# Reading the interface of a minibinder against an invasion associated locus B family protein

The target is an invasion associated locus B family protein from Hyphomicrobiales, possibly a single domain of it. Its site is a face of β-strands bordered by loops, and the binder is a 63-residue helical miniprotein. All structures and outcomes here are computed, and none comes from a binding experiment.

Target sequence: MFPGFPAVPTLALAFASALACAGPASAKTKPAPKAEQSGAASADTTKTGKPSQLASYGDWGVFLAQSDKSKTCYALATPKDRAPAGLKRDPAYFFISNRPGENVREEISVIMGFPMKEGGGRAEIAGSRFDLIVAGANAWIKNQAEEAAFVDALKKGSKLIVKASSLKGHVTTDIYSLTGLAQALERVEKECP

Starting binder: QEEEEEKKRFYRSVEPALDFVEYEYPDDPEIQKRVKKGLEMVENRASPDEIIDYLNKYTAKLD

This is the structural model for those sequences.
């Protein structure tokens, strides 16, 4: 029941859902130390700029996050359906990112919205399966040699299924629409080649 | 060598997720505090286990 990324106007706020993030303590820090090489004045190397949405293509949003030292573009979706229904969990996200300064292109990251048990994640598209490494609530492809094939399958498919297991072994299924992803990735490549 | 590559991939996974949540919930002070601390931990290269433990305290749990 989570919203996708609709056309630009209503995407972010109207459908953000009442994410029930358990409230944590805040960090008090301002950027304390400059790293070494970073004795230079532009020490905000780790401060990526605030994301801004560049466009939407079907169910995928395209975002740019840029600072003095880094530029990242990504295509992003949320699930159209999450099973089982009625569970309280944080939103899930599927990112496909370009980071030119790090020579990273079309890198997949999956955020599940809850801590996963090790070995408990996989993606399925058009009968193909791709195992995921999980770390907390984050996941990425286990076999890096398969990532290009995974992205190719995503560009050609209509539906992505992400399955995960919680720490207690509850199995979940998130369904993403792939409508507009190929166009979103063309835009990501245009903005972050 | 493998361990260092996994750490880098972990940071690249966590950082944009935290950035996006910060962007998505600008008016929720509890989310802002939690996300800024997580991003600070990434900036300071805290170990993945430390970051996971911190975020797990405040992430919804199934069960």
């Amino acid at each position: 029941m989570f919203p996708g990324f609709p056309a630009v106007p209503t995407l972010a706020l109207a459908f953000a859902s009442a994410l029930a993030c358990a409230g944590p303590a805040s960090a008090k820090t301002k950027p304390a130390p400059k790293a070494e090489q970073s004795g230079a004045a532009s020490a905000d190397t780790t401060k990526t700029g605030k994301p801004s949405q560049l466009a939407s293509y079907g169910d995928w949003g395209v975002f740019l996050a840029q600072s003095d030292k880094s530029k990242t573009c990504y295509a992003l979706a949320t699930p159209k359906d999450r099973a089982p229904a009625g569970l309280k969990r944080d939103p899930a996200y599927f990112f496909i990112s370009n980071r030119p300064g790090e020579n990273v292109r079309e890198e997949i990251s999956v955020i599940m919205g809850f801590p996963m048990k090790e070995g408990g994640g996989r993606a399925e598209i058009a009968g193909s399966r791709f195992d995921l490494i999980v770390a907390g609530a984050n996941a990425w492809i286990k076999n890096q040699a398969e990532e290009a094939a995974f992205v190719d399958a995503l560009k050609k498919g209509s539906k992505l299924i992400v399955k995960a297991s919680s720490l207690k072994g509850h199995v979940t299924t998130d369904i993403y629409s792939l409508t507009g992803l190929a166009q979103a990735l063309e835009r990501v490549e245009k903005e972050c080649p | 060598q493998e361990e260092e590559e996994e750490k880098k991939r972990f940071y690249r996974s966590v950082e944009p997720a935290l950035d996006f949540v910060e962007y998505e919930y600008p008016d929720d002070p509890e989310i802002q505090k939690r996300v800024k601390k997580g991003l600070e931990m990434v900036e300071n290269r805290a170990s993945p286990d430390e970051i996971i433990d911190y975020l797990n305290k405040y992430t919804a749990k199934l069960d």

Each mutant is built on, and compared with, the current lead. Substituted residues belong to the binder, and the residues they touch belong to the target.

## The binder's loops

What does Tyr25Trp/Arg34Glu/Leu62His do? Tyr25 hydrogen-bonds to the backbone of target Ala16, Arg34 has no steady partner, and Leu62 nestles among Leu87, Arg89, Phe114 and Ser166.

Result: Predicted binding is weaker. The pose shifts, Trp25 and His62 only graze the target, and binder Phe20 loses Tyr74 and Phe95. Polar histidine may suit the partly hydrophobic patch poorly.

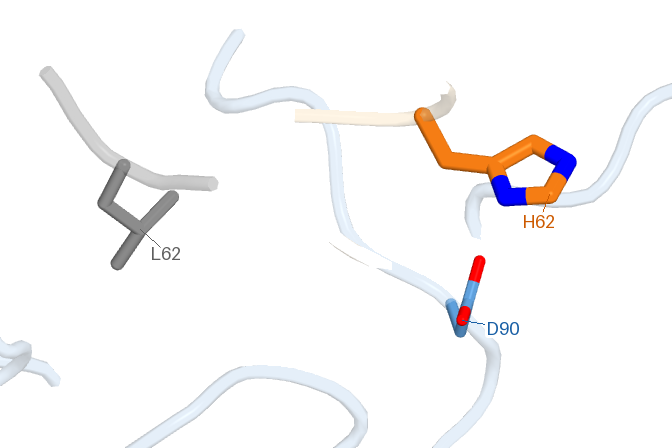
Leu62His near target Asp90, with the old binder overlaid on the new pose (old side chain gray, new orange, target residues blue). Dashes in these pictures mark polar contacts in a single prediction; the text follows the consensus of the predictions, so the two can differ.

How does Glu43Tyr/Leu62Asn fare? Glu43, in helix 2, brushes target Lys47, while Leu62 occupies the patch beside Phe114.

Result: It scores far below the lead. The binder moves, Tyr43 remains peripheral, and Asn62 touches only Lys88. Losing leucine's nonpolar contacts is again a plausible cause.

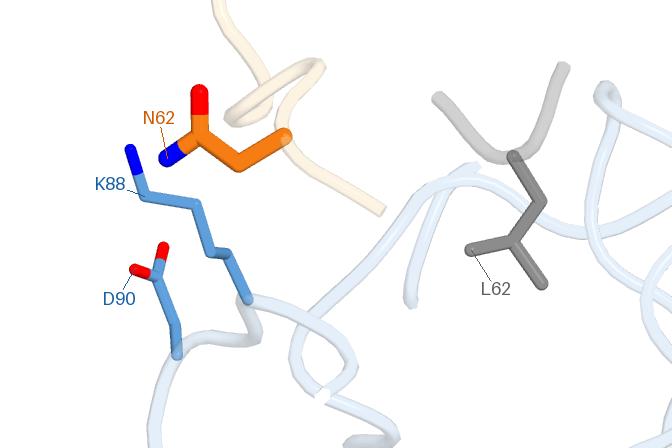
Leu62Asn near target Lys88 and Asp90, with the old binder overlaid.

## The strand face and its rim

What about Phe20Gln/Glu24Asp, in helix 1? Phe20 lies against target Phe63, Tyr74, Leu76, Tyr93 and Phe95; Glu24 has no lasting contact.

Result: The pair is expected to help and becomes the lead. Gln20 keeps much of the packing and hydrogen-bonds to Tyr74, while Asp24 bonds to Tyr93. These tyrosines may reward polar partners, though neither substitution is tested alone.

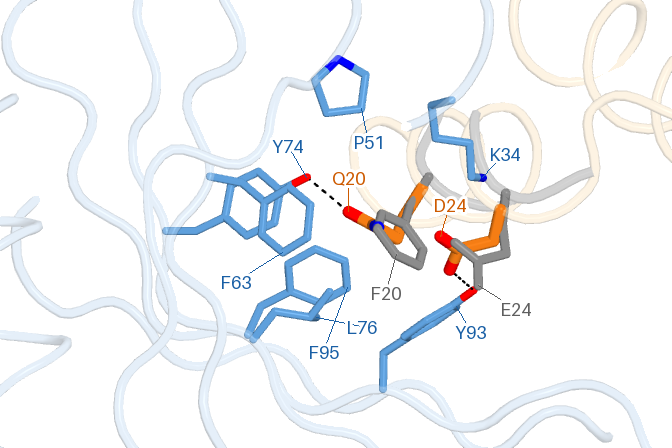
Phe20Gln/Glu24Asp with target Phe63, Tyr74, Leu76, Tyr93 and Phe95.

What follows from Phe10Leu/Ile52Val? Phe10 rests on target Ala135 and Trp140, and Ile52, in helix 3, on Ala135 and Gly136.

Result: This is a much poorer predicted binder. Leu10 touches Asn138 and Trp140, but both smaller residues lose Ala135, and binder Arg9 loses its bonds to Ile108 and Ser109. This patch probably needs nonpolar bulk.

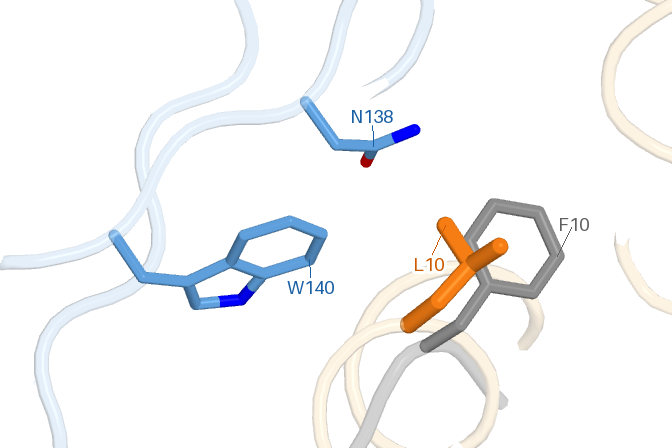
Phe10Leu beside target Asn138 and Trp140, with the old binder overlaid.

How does Ala17Asn/Thr59Phe compare? Ala17 sits against target Ile111, and Thr59, in the binder's tail, against Asp90.

Result: The change is predicted to be harmful. Asn17 keeps Ile111 and Phe59 adds Gly113, Phe114, Pro115 and Ala137, yet the pose shifts. Either larger side chain may be hard to accommodate.

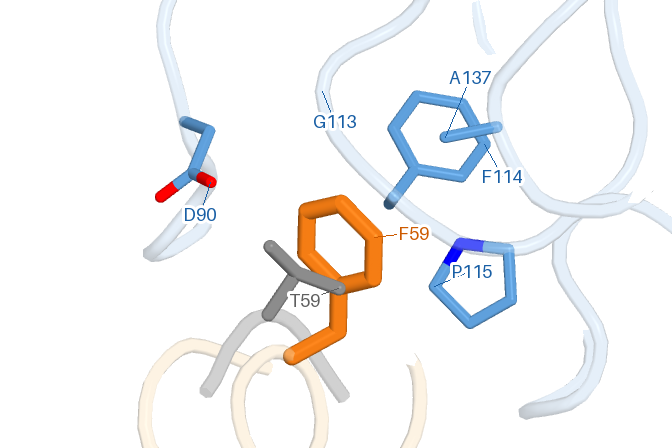
Thr59Phe with target Asp90, Gly113, Phe114, Pro115 and Ala137.

Does Tyr25Phe/Lys57Glu matter? Tyr25 now leans on target Pro91, and Lys57 has no regular partner.

Result: It is predicted to be harmless, with no gain, and the lead stays. Phe25 keeps Pro91, suggesting that the hydroxyl is dispensable. Glu57 stays free.

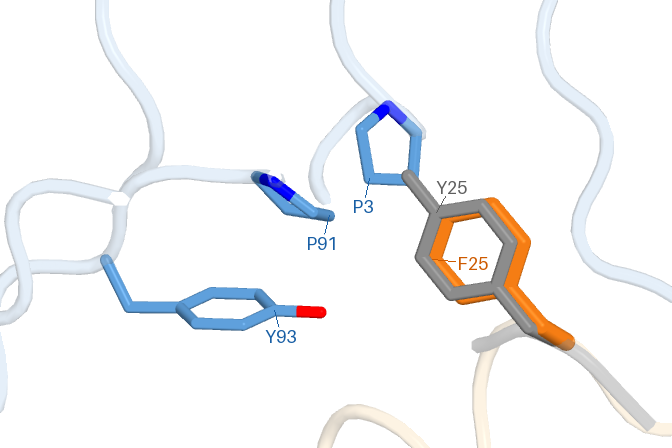
Tyr25Phe near target Pro91 and Tyr93.

What is the effect of Asp19Lys/Glu22Ala/Asp24Glu? Asp19 skims target Thr48, Gly49 and Pro51, Glu22 has no steady contact, and Asp24 bonds to Tyr93.

Result: The mutant scores level with the lead and is not kept. Lys19 bonds to the Gly49 backbone and touches Pro51, while Glu24 retains Tyr93. Either acid seems adequate at 24 alongside Gln20.

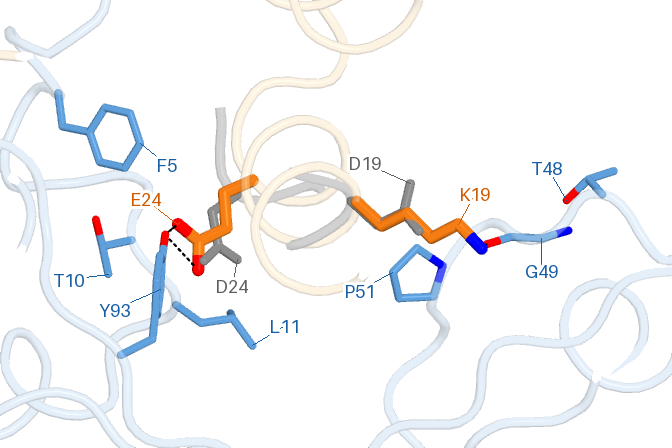
Asp24Glu and Asp19Lys with target Thr48, Gly49, Pro51 and Tyr93.

## Around target Asn138

What happens with Ser13Gln/Pro26Glu/Leu39Thr? Ser13 hydrogen-bonds to target Asn138 and touches Trp140; the other two make no stable target contact.

Result: Predicted binding is far weaker. The pose shifts, and Gln13 trades Asn138 for Ser109 and the Ile108 backbone. Glutamine may be too long here, although the other substitutions could disturb the binder's fold.

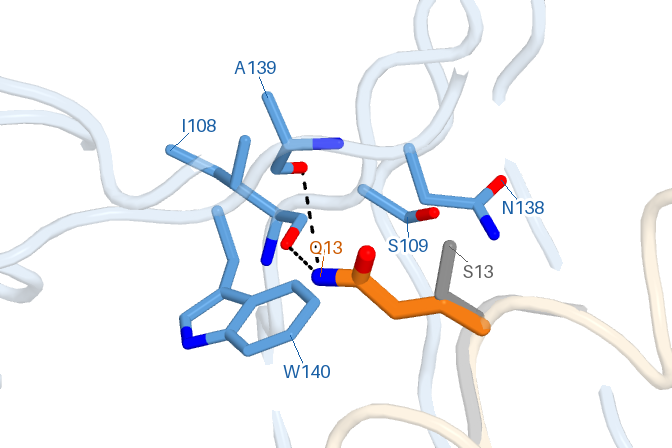
Ser13Gln with target Ile108, Ser109, Asn138 and Trp140, the old binder overlaid.

Where does Leu55Gln/Asn56Glu/Thr59Met land? Leu55 has no steady partner, Asn56 touches target Pro115, and Thr59 touches Asp90.

Result: It scores above the lead and replaces it. Gln55 bonds to Asn138 and the Ala137 backbone, Glu56 adds Leu167, and Met59 spreads over Asp90, Phe114, Pro115 and Ala137. Flexible methionine may fit where rigid phenylalanine struggles, but the credit is shared.

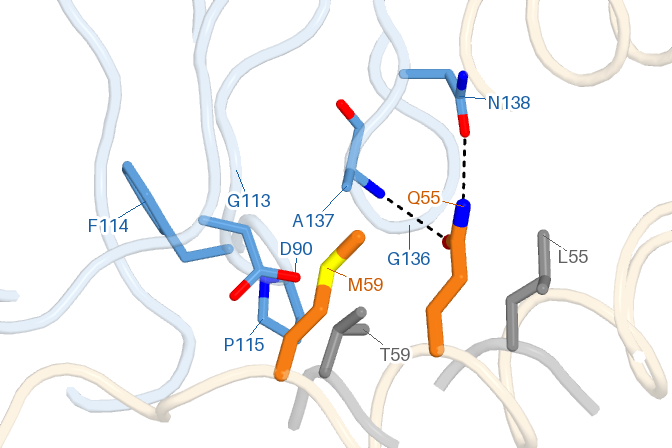
Thr59Met and Leu55Gln with target Asp90, Phe114, Pro115, Ala137 and Asn138.

## Helix 1 and the tail

What does Glu22Tyr/Asp24Trp bring? Glu22 now forms a salt bridge with target Lys50, and Asp24 bonds to Tyr93.

Result: The pair is expected to hurt badly. In a shifted pose, Tyr22 meets Ser42 and Thr46, Trp24 meets Val8, and binder Gln20 loses Phe63 and Tyr93. The large rings may draw the helix off its site.

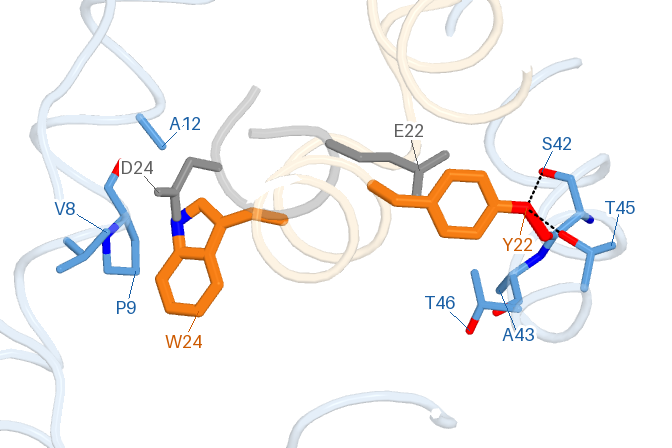
Asp24Trp and Glu22Tyr with target Val8, Ser42 and Thr46.

How does Val14Ile/Ala60Gly/Leu62Phe perform? Val14 grazes target Asn138, Ala60 touches Lys88, and Leu62 holds its patch beside Phe114.

Result: It is a poorer predicted binder. Ile14 still only grazes Asn138, Gly60 bonds through its backbone to Asp90, and Phe62 keeps the patch and adds His170. Binder Arg9 and Pro16 lose contacts, but the cause is unclear.

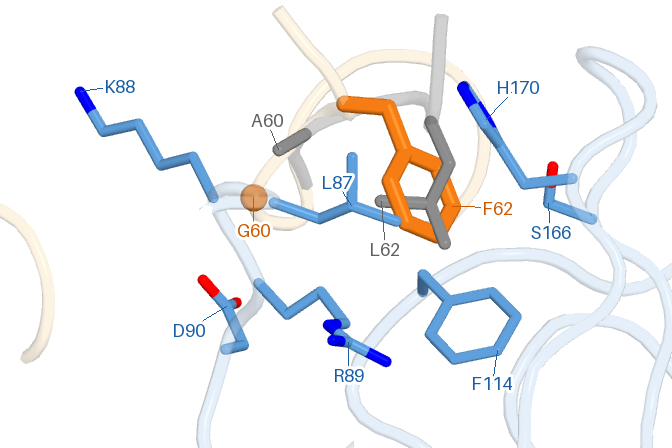
Leu62Phe and Ala60Gly with target Leu87, Arg89, Asp90, Phe114 and His170.

What comes of Ala17Ser/Glu22Gln? Ala17 contacts target Ile111, and Glu22 pairs with Lys50.

Result: Predicted binding is essentially unchanged, so the lead stands. Ser17 touches Phe95 and Ile111, and Gln22 gives up the salt bridge. Serine seems small enough, and the bridge expendable.

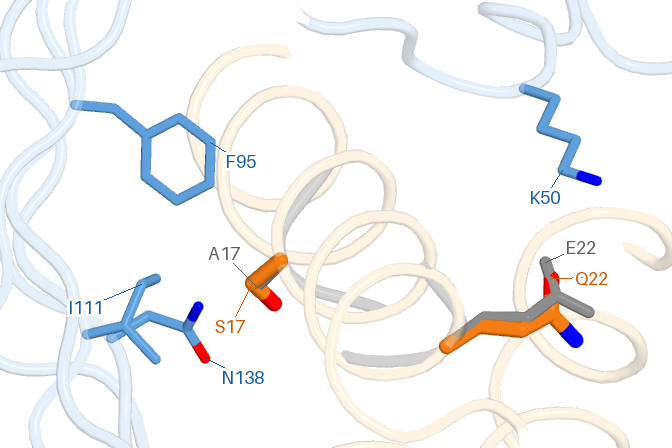
Ala17Ser/Glu22Gln with target Lys50, Phe95 and Ile111.

And Ser13Val/Asp19Leu? Ser13 now bonds to target Ser109 and Asn138 beside Trp140, while Asp19 touches Pro51.

Result: Predicted binding is stronger, and this mutant is the new lead. Val13 lies against Ser109, Asn138 and Trp140 without the hydrogen bonds, and Leu19 meets Thr48. Compact nonpolar packing may outweigh those bonds, though either substitution could be responsible.

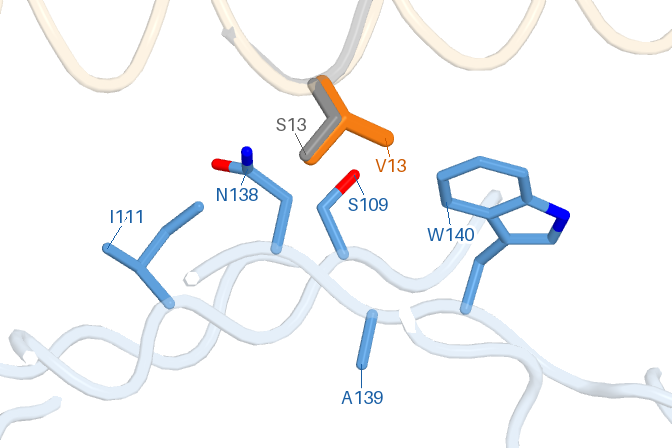
Ser13Val with target Ser109, Asn138 and Trp140.

What does Tyr25Phe/Asp63Arg change? Tyr25 rests on target Pro91, and the backbone of Asp63 bonds to His170.

Result: The mutant scores below the lead. Both contacts persist, so they offer no explanation. Since Tyr25Phe is tolerated in an earlier mutant, suspicion falls on Arg63, whose positive charge may be unwelcome near target Lys168.

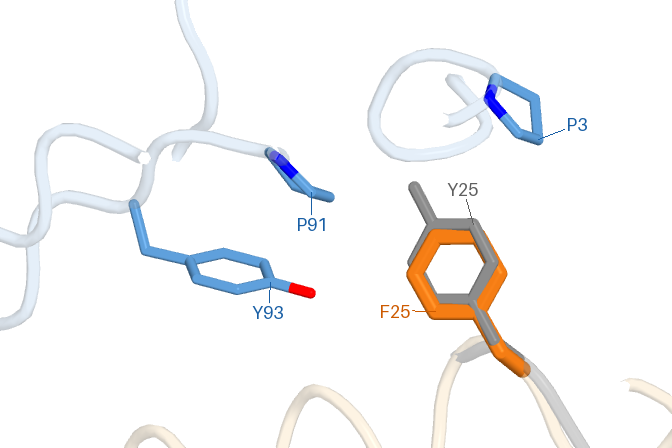
Tyr25Phe beside target Pro91 and Tyr93.

How does Ala17Gly/Ile52Val/Met59Arg turn out? Ala17 touches target Phe95 and Ile111, Ile52 touches Ala135 and Gly136, and Met59 covers Asp90, Phe114, Pro115 and Ala137.

Result: These substitutions are expected to hurt. Val52 keeps its partners, but Gly17 has only faint contact and Arg59 merely brushes Lys88. Lost nonpolar packing at 17 and 59 is the likely cost.

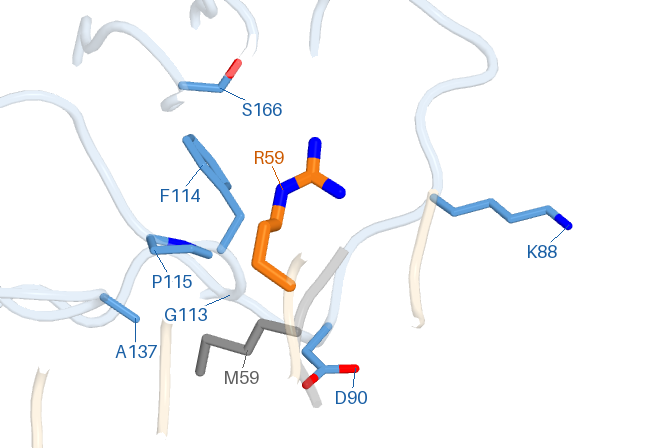
Met59Arg with target Lys88, Asp90, Phe114, Pro115 and Ala137.

## Around target Glu107 and Trp140

What is the outcome of Arg9Phe/Ala60Glu/Leu62Ile? Arg9 forms salt bridges with target Glu107 and Glu147, bonds to the Ile108 backbone and lies against Trp140. Ala60 grazes Lys88, Phe114 and Pro115, and Leu62 fills its usual patch.

Result: The combination is predicted to be harmful. Glu60 touches Lys88 and Ile62 preserves the patch. Phe9 still meets Glu107 and Trp140 but cannot make arginine's polar bonds, probably the main loss.

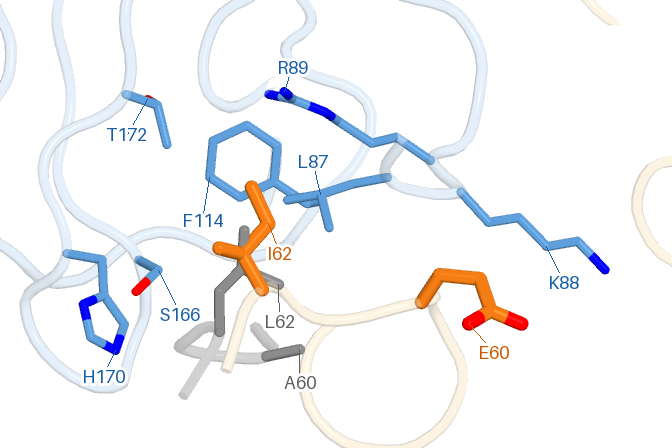
Leu62Ile and Ala60Glu with target Leu87, Lys88, Arg89, Phe114 and Ser166.

What about Arg9Glu/Pro16Trp/Ile52Gln? Arg9 pairs with target Glu107 and Glu147, Pro16 sits on Phe95, and Ile52 on Ala135 and Gly136.

Result: Predicted binding is much weaker. The pose shifts, Glu9 turns to Arg99, Trp16 reaches Tyr74, Phe95 and Ser97, and Gln52 hardly meets Gly136. Repulsion between Glu9 and the target's glutamates may contribute, as may tryptophan's bulk.

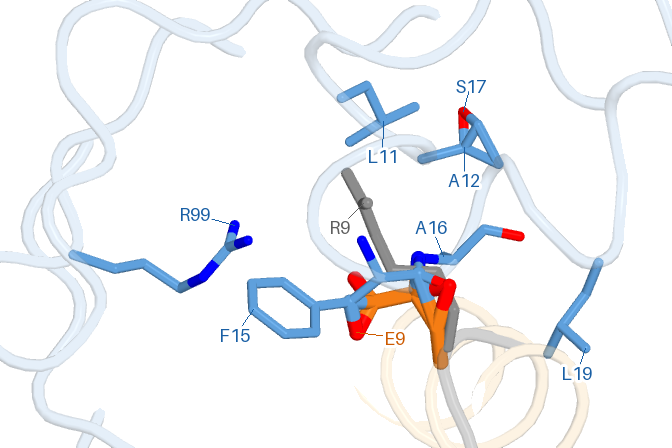
Arg9Glu with target Arg99, the old binder overlaid on the new pose.

## What the target wants

The best design carries Ser13Val/Asp19Leu/Phe20Gln/Glu24Asp/Leu55Gln/Asn56Glu/Thr59Met. It scores far above the starting binder, and its predicted interface is confident.

Final binder: QEEEEEKKRFYRVVEPALLQVEYDYPDDPEIQKRVKKGLEMVENRASPDEIIDYQEKYMAKLD

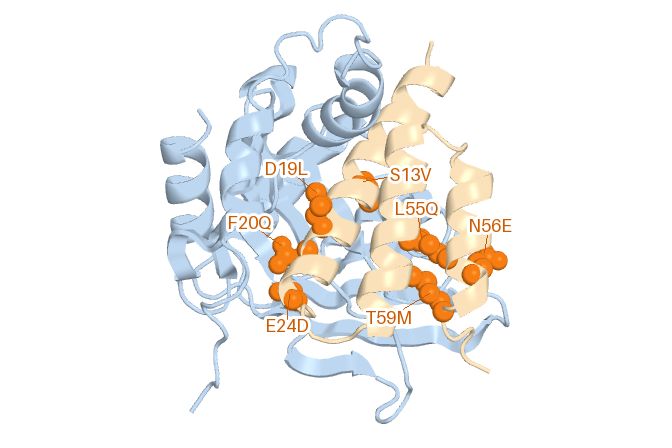
The final complex, with the target pale blue, the binder pale orange and side chains that differ from the start as orange spheres.

Because every mutant combines substitutions, preferences at single positions are inferences. Along binder helix 1, the predictions favor arginine at 9 for target Glu107 and Glu147, an aromatic ring at 10 and compact valine at 13 beside Trp140. They also favor alanine or serine at 17 against Phe95 and Ile111, glutamine at 20 for Tyr74, and an acid at 24 for Tyr93. Binder Arg12, never varied, adds another salt bridge to Glu107.

In helix 3 and the tail, they favor isoleucine at 52 against target Ala135 and Gly136, with methionine at 59 and leucine at 62 around Phe114. Binder positions 19, 22 and 57 look more forgiving.

The predictions argue against removing the positive charge at 9, shrinking 10 and 52 together, long side chains at 13, large rings at 22 and 24 together, arginine at 59 or 63, and polar residues at 62. Added contacts that come with a shifted pose are a poor guide to better predicted binding.